Swapping residues in a minibinder against a Paracoccus BLUF protein

The starting design is a 64-residue minibinder that lays a strand and a helix against its target, a BLUF domain-containing protein from Paracoccus.

Starting design: MKYDVILSAEYLNPEDPGERELFLDLVEEIKKNYEEKKKNIDAELEIEDTPEAIKVTLLLRKRR

Target: MQLTRLIYASNHGGIKKEALDDILEESRRNNIRDDITGLLISSDEDFIQLIEGGRTVISNCFMRIMQDTRHRYINVLLTQGVDSRLFPKWSMRNVDVTNLKKDIIDKYWSKGAFDSQEMAHADIEALFLRFSDVR

Structure prediction before any mutation:
């Protein structure tokens, strides 16, 4: 069965570490239940998240995200039908933006917040491939 | 109508028609899930398709 991958950005408005931990715990529990895997990149005000799984559970997951006040101004970056997972061992991996390559940070966080306009598909894919254990 | 919930997302610079179609399928699935889970909720989907972005607004209202 073909998997669905959804990559999106959202604004959390500067949540504290404790709130981030709560989001991760909730996401991991829900994702284990639904066989969703993914990675969350967090910065001072923004999330960039990749989720992958069956179409119906991904739609339900995105529905929860759209209703969550911790995910404002949602911008979808990429949707794909894929044959395999990038993060098959992770219900939700968390990476801080400071672990990204400097040129990506300079390009897309140049004003201190994530700017998703004009982000090339190659940059979107490379953003997450850096952290994939499947390679 | 007592309650209106406005949910929005946009898809920036979608270059591939297959990616556009999959995103639209996901939004329709969201609408379907609301109808199935909340019998008294009417859902209206607004799509604005421009060269720069697909903007999607899902309006959820209590059905009369």
């Amino acid at each position: 069965m073909q998997l669905t991958r959804l990559i999106y950005a959202s604004n959390h408005g500067g949540i504290k570490k404790e709130a981030l931990d709560d989001i991760l715990e909730e996401s991991r529990r829900n994702n284990i239940r639904d066989d969703i895997t993914g990675l969350l990149i967090s910065s001072d005000e923004d999330f960039i998240q990749l989720i992958e799984g069956g179409r119906t559970v991904i739609s339900n997951c995105f529905m929860r995200i759209m209703q969550d006040t911790r995910h404002r101004y949602i911008n979808v970056l990429l949707t794909q039908g894929v044959d395999s997972r990038l993060f098959p061992k992770w219900s939700m991996r968390n990476v801080d933006v400071t672990n990204l390559k400097k040129d990506i940070i300079d390009k897309y966080w140049s004003k201190g917040a994530f700017d998703s306009q004009e982000m090339a598909h190659a940059d979107i894919e490379a953003l997450f491939l850096r952290f994939s254990d499947v390679r | 109508m007592k309650y209106d919930v406005i949910l929005s997302a946009e898809y920036l610079n979608p270059e591939d028609p297959g990616e556009r179609e999959l995103f639209l399928d996901l939004v329709e699935e969201i609408k379907k899930n609301y109808e199935e889970k909340k019998k008294n909720i009417d859902a209206e989907l607004e799509i604005e398709d421009t060269p720069e972005a697909i903007k999607v607004t899902l309006l959820l209202r209590k059905r009369r």

The binder's first strand pairs with a target strand through backbone hydrogen bonds to I74 and V76. Its first helix runs from target T79 and Q80 across the target helix carrying R55, S59, F62 and M63. All structures here are computational predictions, and all outcomes are computed from their interfaces rather than measured. Each mutant is made from the best design so far and compared with it, and only improvements carry forward.

1. Binder L12 touches target Q117, while binder E19 lies against target L78 and hydrogen-bonds to T79 and H121. What do L12->P and E19->D do together? The mutant is a poorer predicted binder, with no reliable placement on the target. Proline is the likelier cause, since it lacks a backbone NH and tends to distort strands, but the swaps are not separated here.

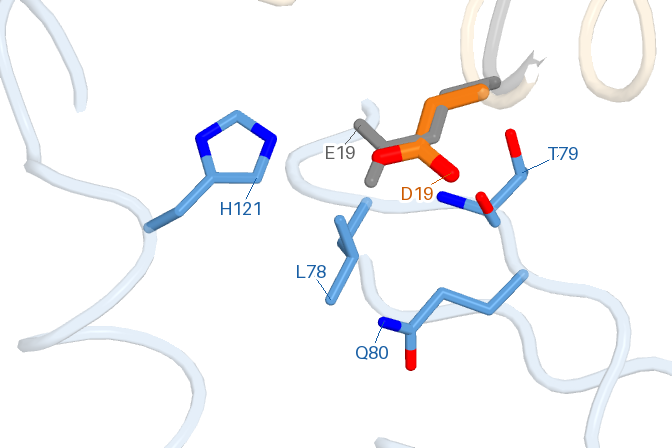
E19->D overlaid on the earlier pose, with the old side chain gray, the new one orange, and target L78, T79, Q80 and H121 blue. Only one of the repeated predictions is pictured each time, with dashes for its possible hydrogen bonds; the text counts only contacts that most of the models share.

2. On the binder's helix, K37 only grazes target N60. How does K37->L fare? Predicted binding is about the same. The leucine brushes target M63, which binder I30 and Y34 stop touching, while binder V56 and L58 reach target M66 and Q67, respectively. Gains and losses seem to cancel.

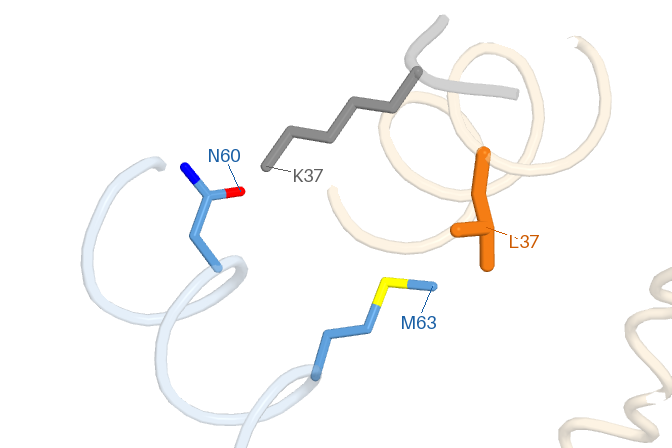
K37->L beside target N60 and M63.

3. Binder N13 sits in a loop, in faint contact with target Q117, E118 and H121. What follows from N13->S? The mutant is neither a better nor a poorer predicted binder. Serine finds no lasting partner, suggesting that those faint contacts contribute little.

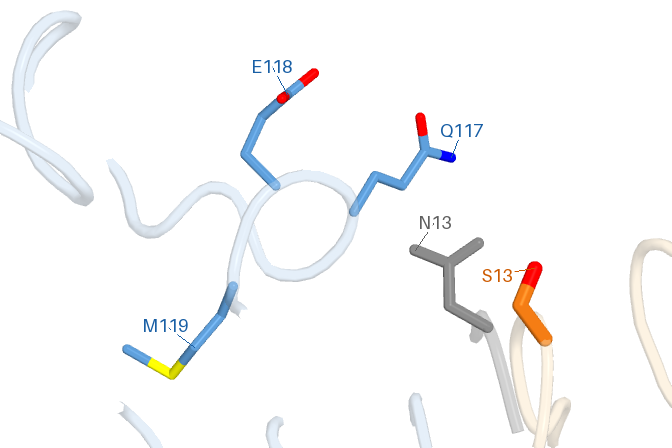
N13->S near target Q117, E118 and M119.

4. Binder loop residue E15 rests on target H121, and binder helix residue I30 on target F62 and M63. What happens with E15->D and I30->V? Predicted binding holds about level. Aspartate loses touch with the target, while valine keeps target M63 and makes a backbone hydrogen bond to S59. The loop contact looks dispensable, and a smaller hydrophobic side chain seems adequate at position 30.

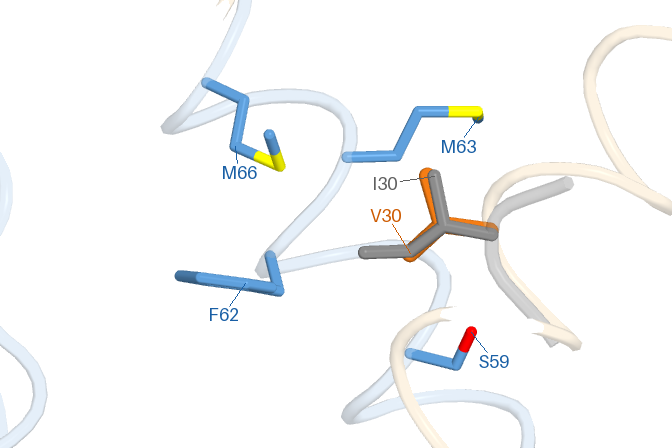
I30->V with target S59, F62, M63 and M66.

5. Binder L26 points from the helix toward target T4, and binder N13 skims target Q117, E118 and H121. What comes of N13->Y with L26->D? This is a far poorer predicted binder, and it settles into no dependable pose. The likely cost is burying a charge where leucine met the target, though the bulky tyrosine may contribute.

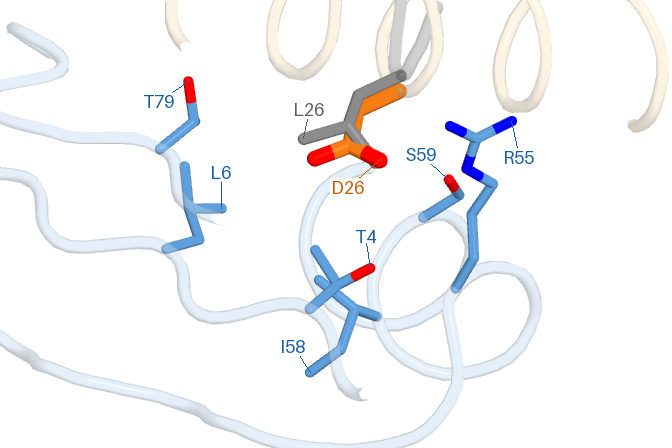
L26->D overlaid on the earlier pose, among target T4, L6, R55, I58, S59 and T79.

6. Binder L7, on the first strand, lies against target M66 and Q67, and binder I30 against target F62 and M63. How do L7->W and I30->M compare? They give about as good a predicted binder. Tryptophan keeps the same partners, and methionine spreads over target S59, F62, M63 and M66, but binder A9 loses target I74. This patch apparently accepts extra bulk without rewarding it.

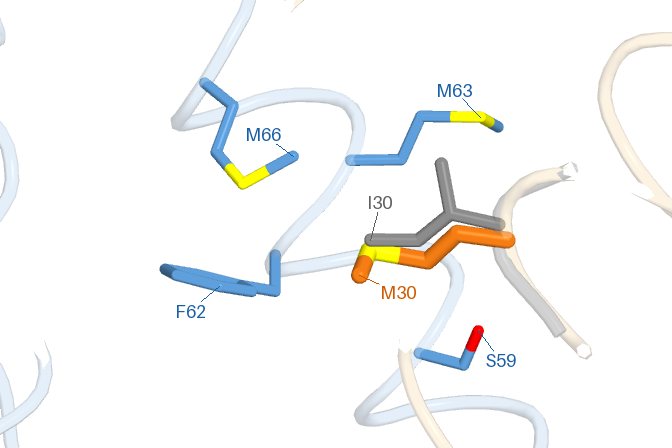
I30->M with target S59, F62, M63 and M66.

7. The ring of binder F23 reaches from the helix to target V76 and T79. What does F23->V do? It makes a poorer predicted binder whose position on the target is uncertain. Valine is probably too short to fill the space between helix and target strand, and its branched side chain also suits helices less well.

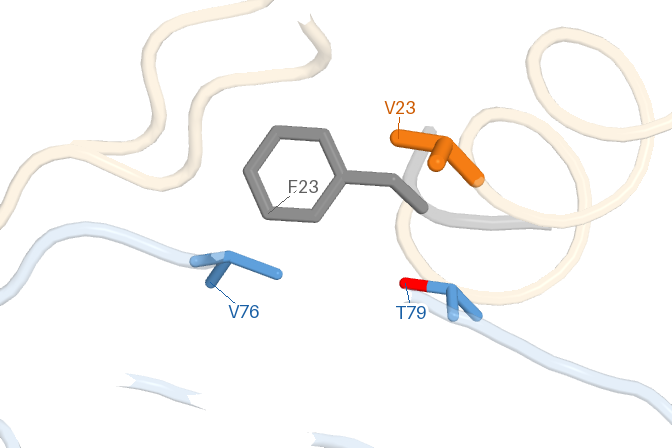
F23->V beside target V76 and T79.

8. Binder E10 pairs through its backbone with target I74 and V76. What is the effect of E10->N? The mutant is a better predicted binder and becomes the best design so far. Asparagine preserves the pairing and adds a hydrogen bond to target N75, plausibly because its short amide suits a neighbor just across the strand pair. Elsewhere, binder E29 gains a salt bridge to target R55, and binder E19 loses its backbone bond to target T79.

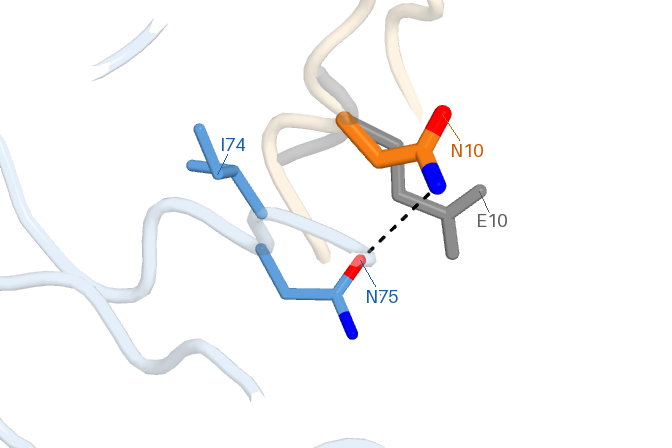
E10->N beside target I74 and N75.

9. Binder E29 now has that salt bridge, a hydrogen bond to target T56 and contact with S59, while binder I30 touches target S59, F62 and M63. What about E29->W with I30->T? The result is a poorer predicted binder. Tryptophan keeps the same neighbors but cannot form a salt bridge, and threonine retains only target M63. Lost charge pairing, thinner hydrophobic contact or both could be responsible.

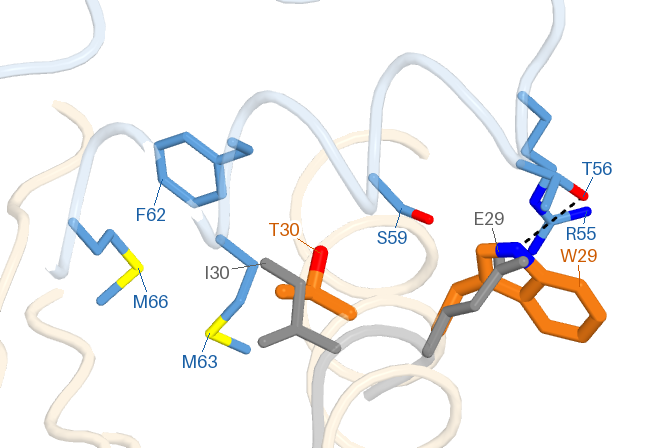
E29->W and I30->T with target R55, T56, S59, F62, M63 and M66.

10. On the binder's helix, E19 touches target T79 and D25 forms a salt bridge with target R55. Where do E19->P and D25->L lead? They yield a poorer predicted binder. Proline makes a backbone hydrogen bond to target T79, but leucine hardly reaches R55. The binder shifts, and its A9 leaves target F62 and I74. The salt bridge may help hold the helix in place, although proline could also cause the movement.

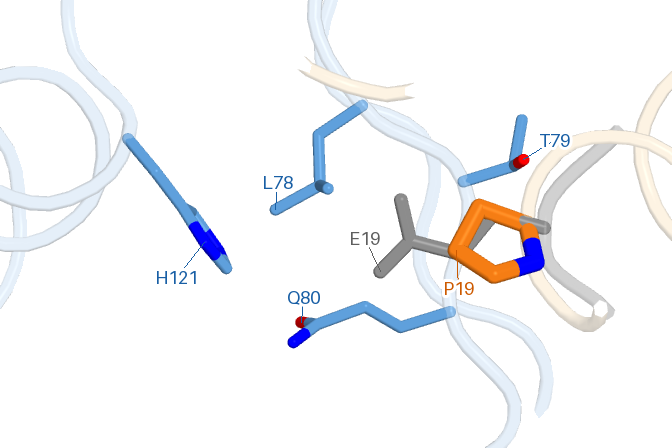
E19->P near target L78, T79, Q80 and H121.

11. Binder Y11 lies along target V76 through T79 and hydrogen-bonds to the backbone of T79. How does Y11->F fare? Predicted binding is essentially unchanged, so tyrosine stays. Phenylalanine loses the hydrogen bond but covers the same residues, suggesting that the ring does most of the work. New bonds from binder E15 to target H121 and from binder E19 to target T79 may also compensate.

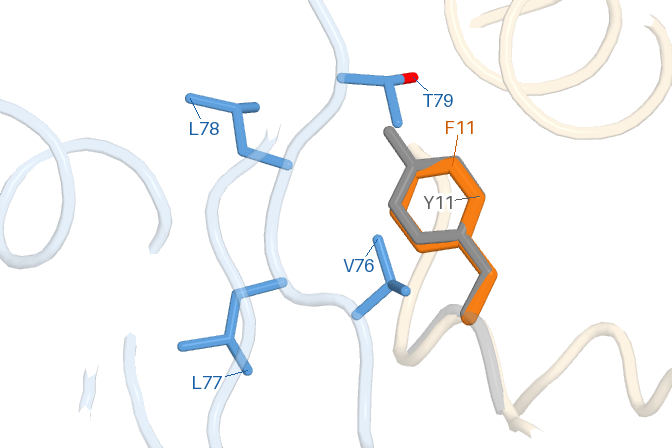
Y11->F along target V76, L77, L78 and T79.

12. Binder N10 pairs with the target strand and bonds to its N75, while binder E29 engages target R55, T56 and S59. What do N10->E and E29->F produce? A poorer predicted binder results. Backbone pairing survives and phenylalanine touches target T56 and S59, but the N75 bond and the salt bridge from position 29 disappear. Undoing the earlier swap could explain the decline by itself, leaving phenylalanine's share unclear.

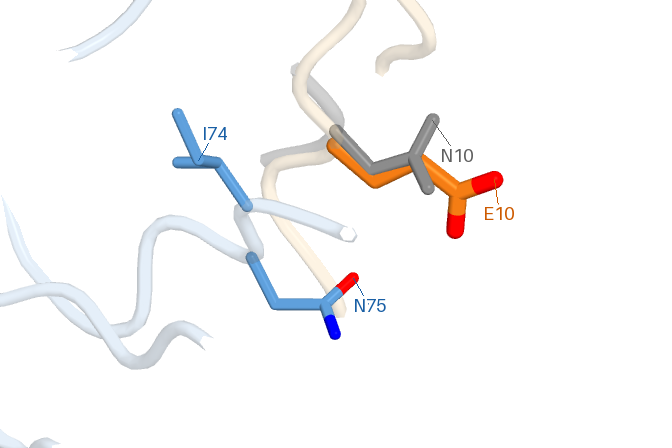
N10->E beside target I74 and N75.

13. Binder L7 rests on target M66 and Q67, and binder E19 on target T79. What happens with L7->N and E19->D? This is a better predicted binder, and both swaps carry forward. Aspartate keeps target T79, while asparagine hydrogen-bonds to the backbone of target M66, H71 and Y73. Strand pairing changes too: binder S8 gains target I74, binder L12 loses target V76, and binder N10 loses its bond to target N75. An amide can satisfy backbone groups that leucine cannot, which may explain the gain, though neither swap is tested alone.

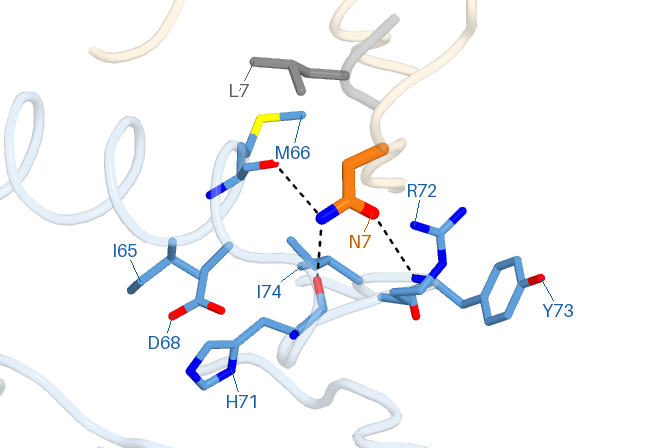
L7->N among target I65, M66, D68, H71, R72, Y73 and I74.

14. From the helix, binder L22 touches target T4, T79 and Q80. What is the effect of L22->S? The swap makes a poorer predicted binder. Serine still meets target T79 and Q80 but misses T4, and binder F23 loses target F62. A small polar side chain probably leaves this patch underfilled.

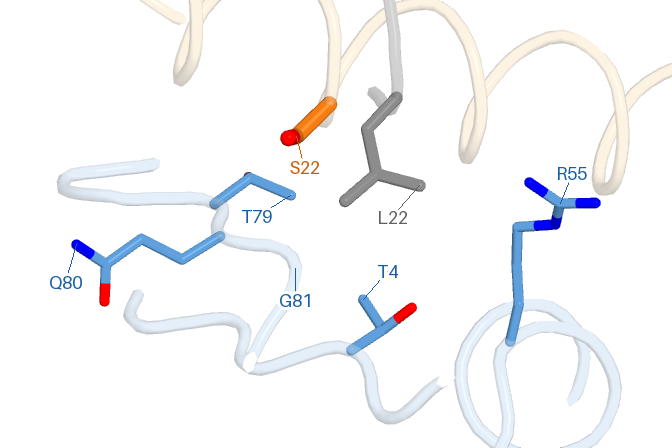
L22->S with target T4, R55, T79, Q80 and G81.

15. Binder S8 shares a backbone hydrogen bond with target I74. What does S8->T do? It gives a better predicted binder and joins the best design so far. The contacts stay the same and do not explain the gain. One possibility is that threonine, which favors strands, steadies the paired backbone.

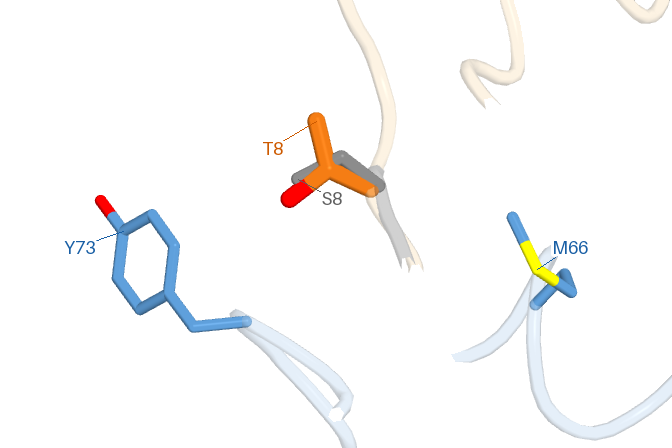
S8->T near target M66 and Y73.

16. Binder V5, on the first strand, has no consistent target partner, and binder N33, on the helix, just brushes target N60 and M63. How do V5->H and N33->H fare? The mutant is a better predicted binder, and both are kept. Binder H5 hydrogen-bonds to the backbone of target M66 and Q67 and lies against Q67, T69 and R72, while binder H33 settles on target M63. Both rings appear to extend the interface, and the credit cannot be divided.

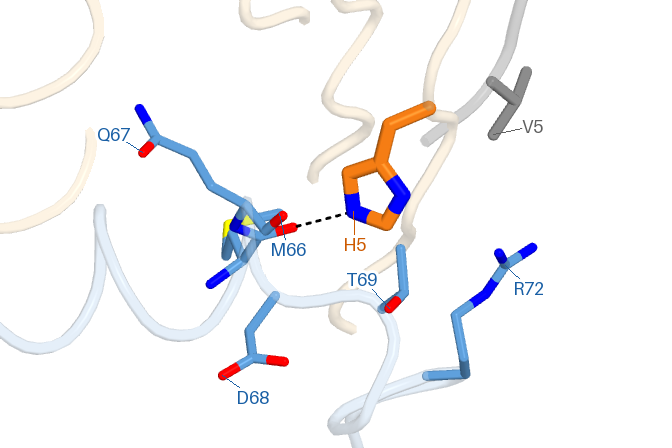
V5->H, with the old binder overlaid on the new pose, beside target M66, Q67, D68, T69 and R72.

17. Binder H5 holds the end of the target helix and the following loop, and binder E29 now hydrogen-bonds to target S59. What follows from H5->D and E29->K? The pair makes a far poorer predicted binder, with no trustworthy pose. Charge repulsion is a plausible reason, since aspartate would sit near target D68 and backbone carbonyls, and lysine near target R55. Either swap could dominate.

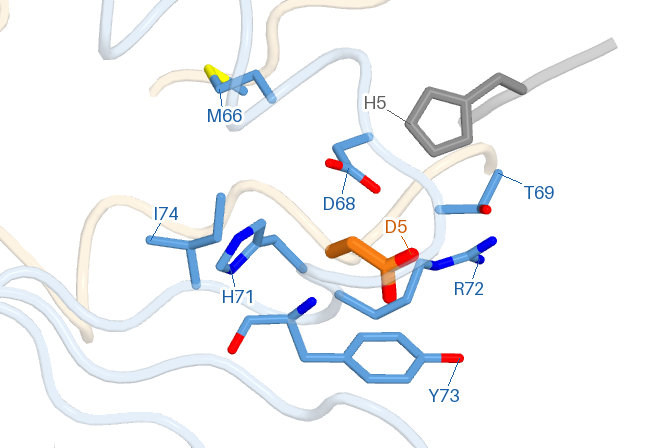
H5->D overlaid on the earlier pose, near target M66, D68, T69, H71 and R72.

18. Binder L22 covers target T4, T79 and Q80, and binder I30 covers target F62 and M63. What do L22->S and I30->L do together? The mutant is a far poorer predicted binder. Serine keeps only target T79, and leucine meets target S59 and M63 but misses F62. Serine was already costly alone, and loosening a second part of the helix may compound that, although the surrounding design has since changed.

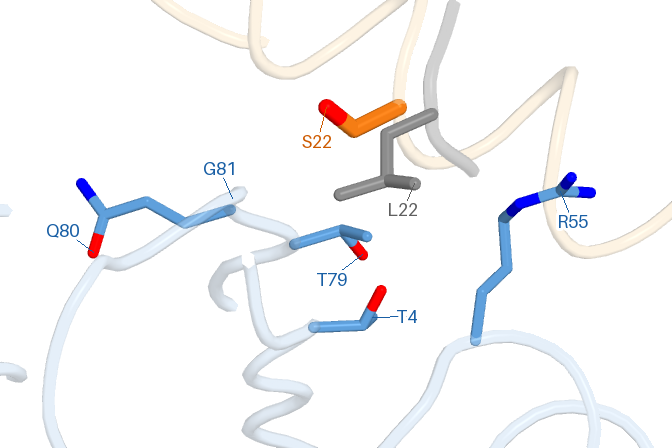
L22->S beside target T4, R55, T79, Q80 and G81.

The best design overall is mutant 16, which carries V5->H, L7->N, S8->T, E10->N, E19->D and N33->H. It is a far better predicted binder than the start, and its interface is modelled with confidence.

Final design: MKYDHINTANYLNPEDPGDRELFLDLVEEIKKHYEEKKKNIDAELEIEDTPEAIKVTLLLRKRR

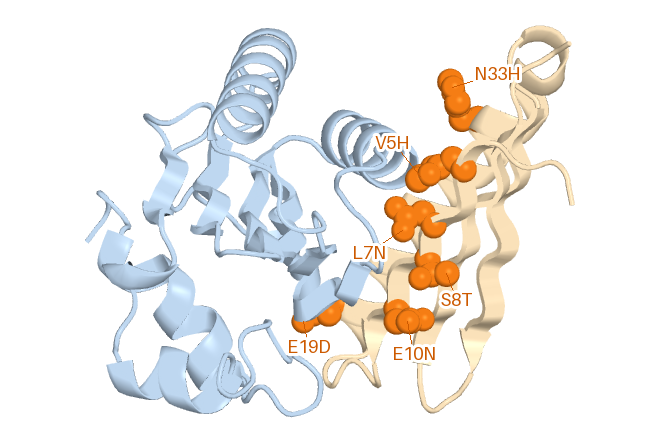
The final complex, with the target pale blue, the binder pale orange and the side chains that differ from the start as orange spheres.

Against this target, the predictions favor a binder strand paired with target I74 and V76. Threonine at binder position 8 and asparagine at 10 each help alone. Histidine at 5 and asparagine at 7, each introduced with another swap, offer polar side chains to the target backbone between M66 and Y73. An aromatic ring at binder position 11 covers the target strand, and its hydroxyl appears optional.

On the binder helix, the predictions favor large hydrophobic side chains at 22, 23 and 26, facing target T4, F62, V76 and T79. Binder position 30 suits isoleucine against target F62 and M63, with valine and methionine tolerated. Acidic residues at binder 25 and 29, near target R55 and S59, look worth keeping, while binder 13, 15 and 37 seem to matter little. The clearest things to avoid in the binder are small side chains at 22 and 23. Paired swaps also caution against proline at 12 or 19, aspartate at 5 or 26, lysine or aromatics at 29, and threonine or leucine at 30.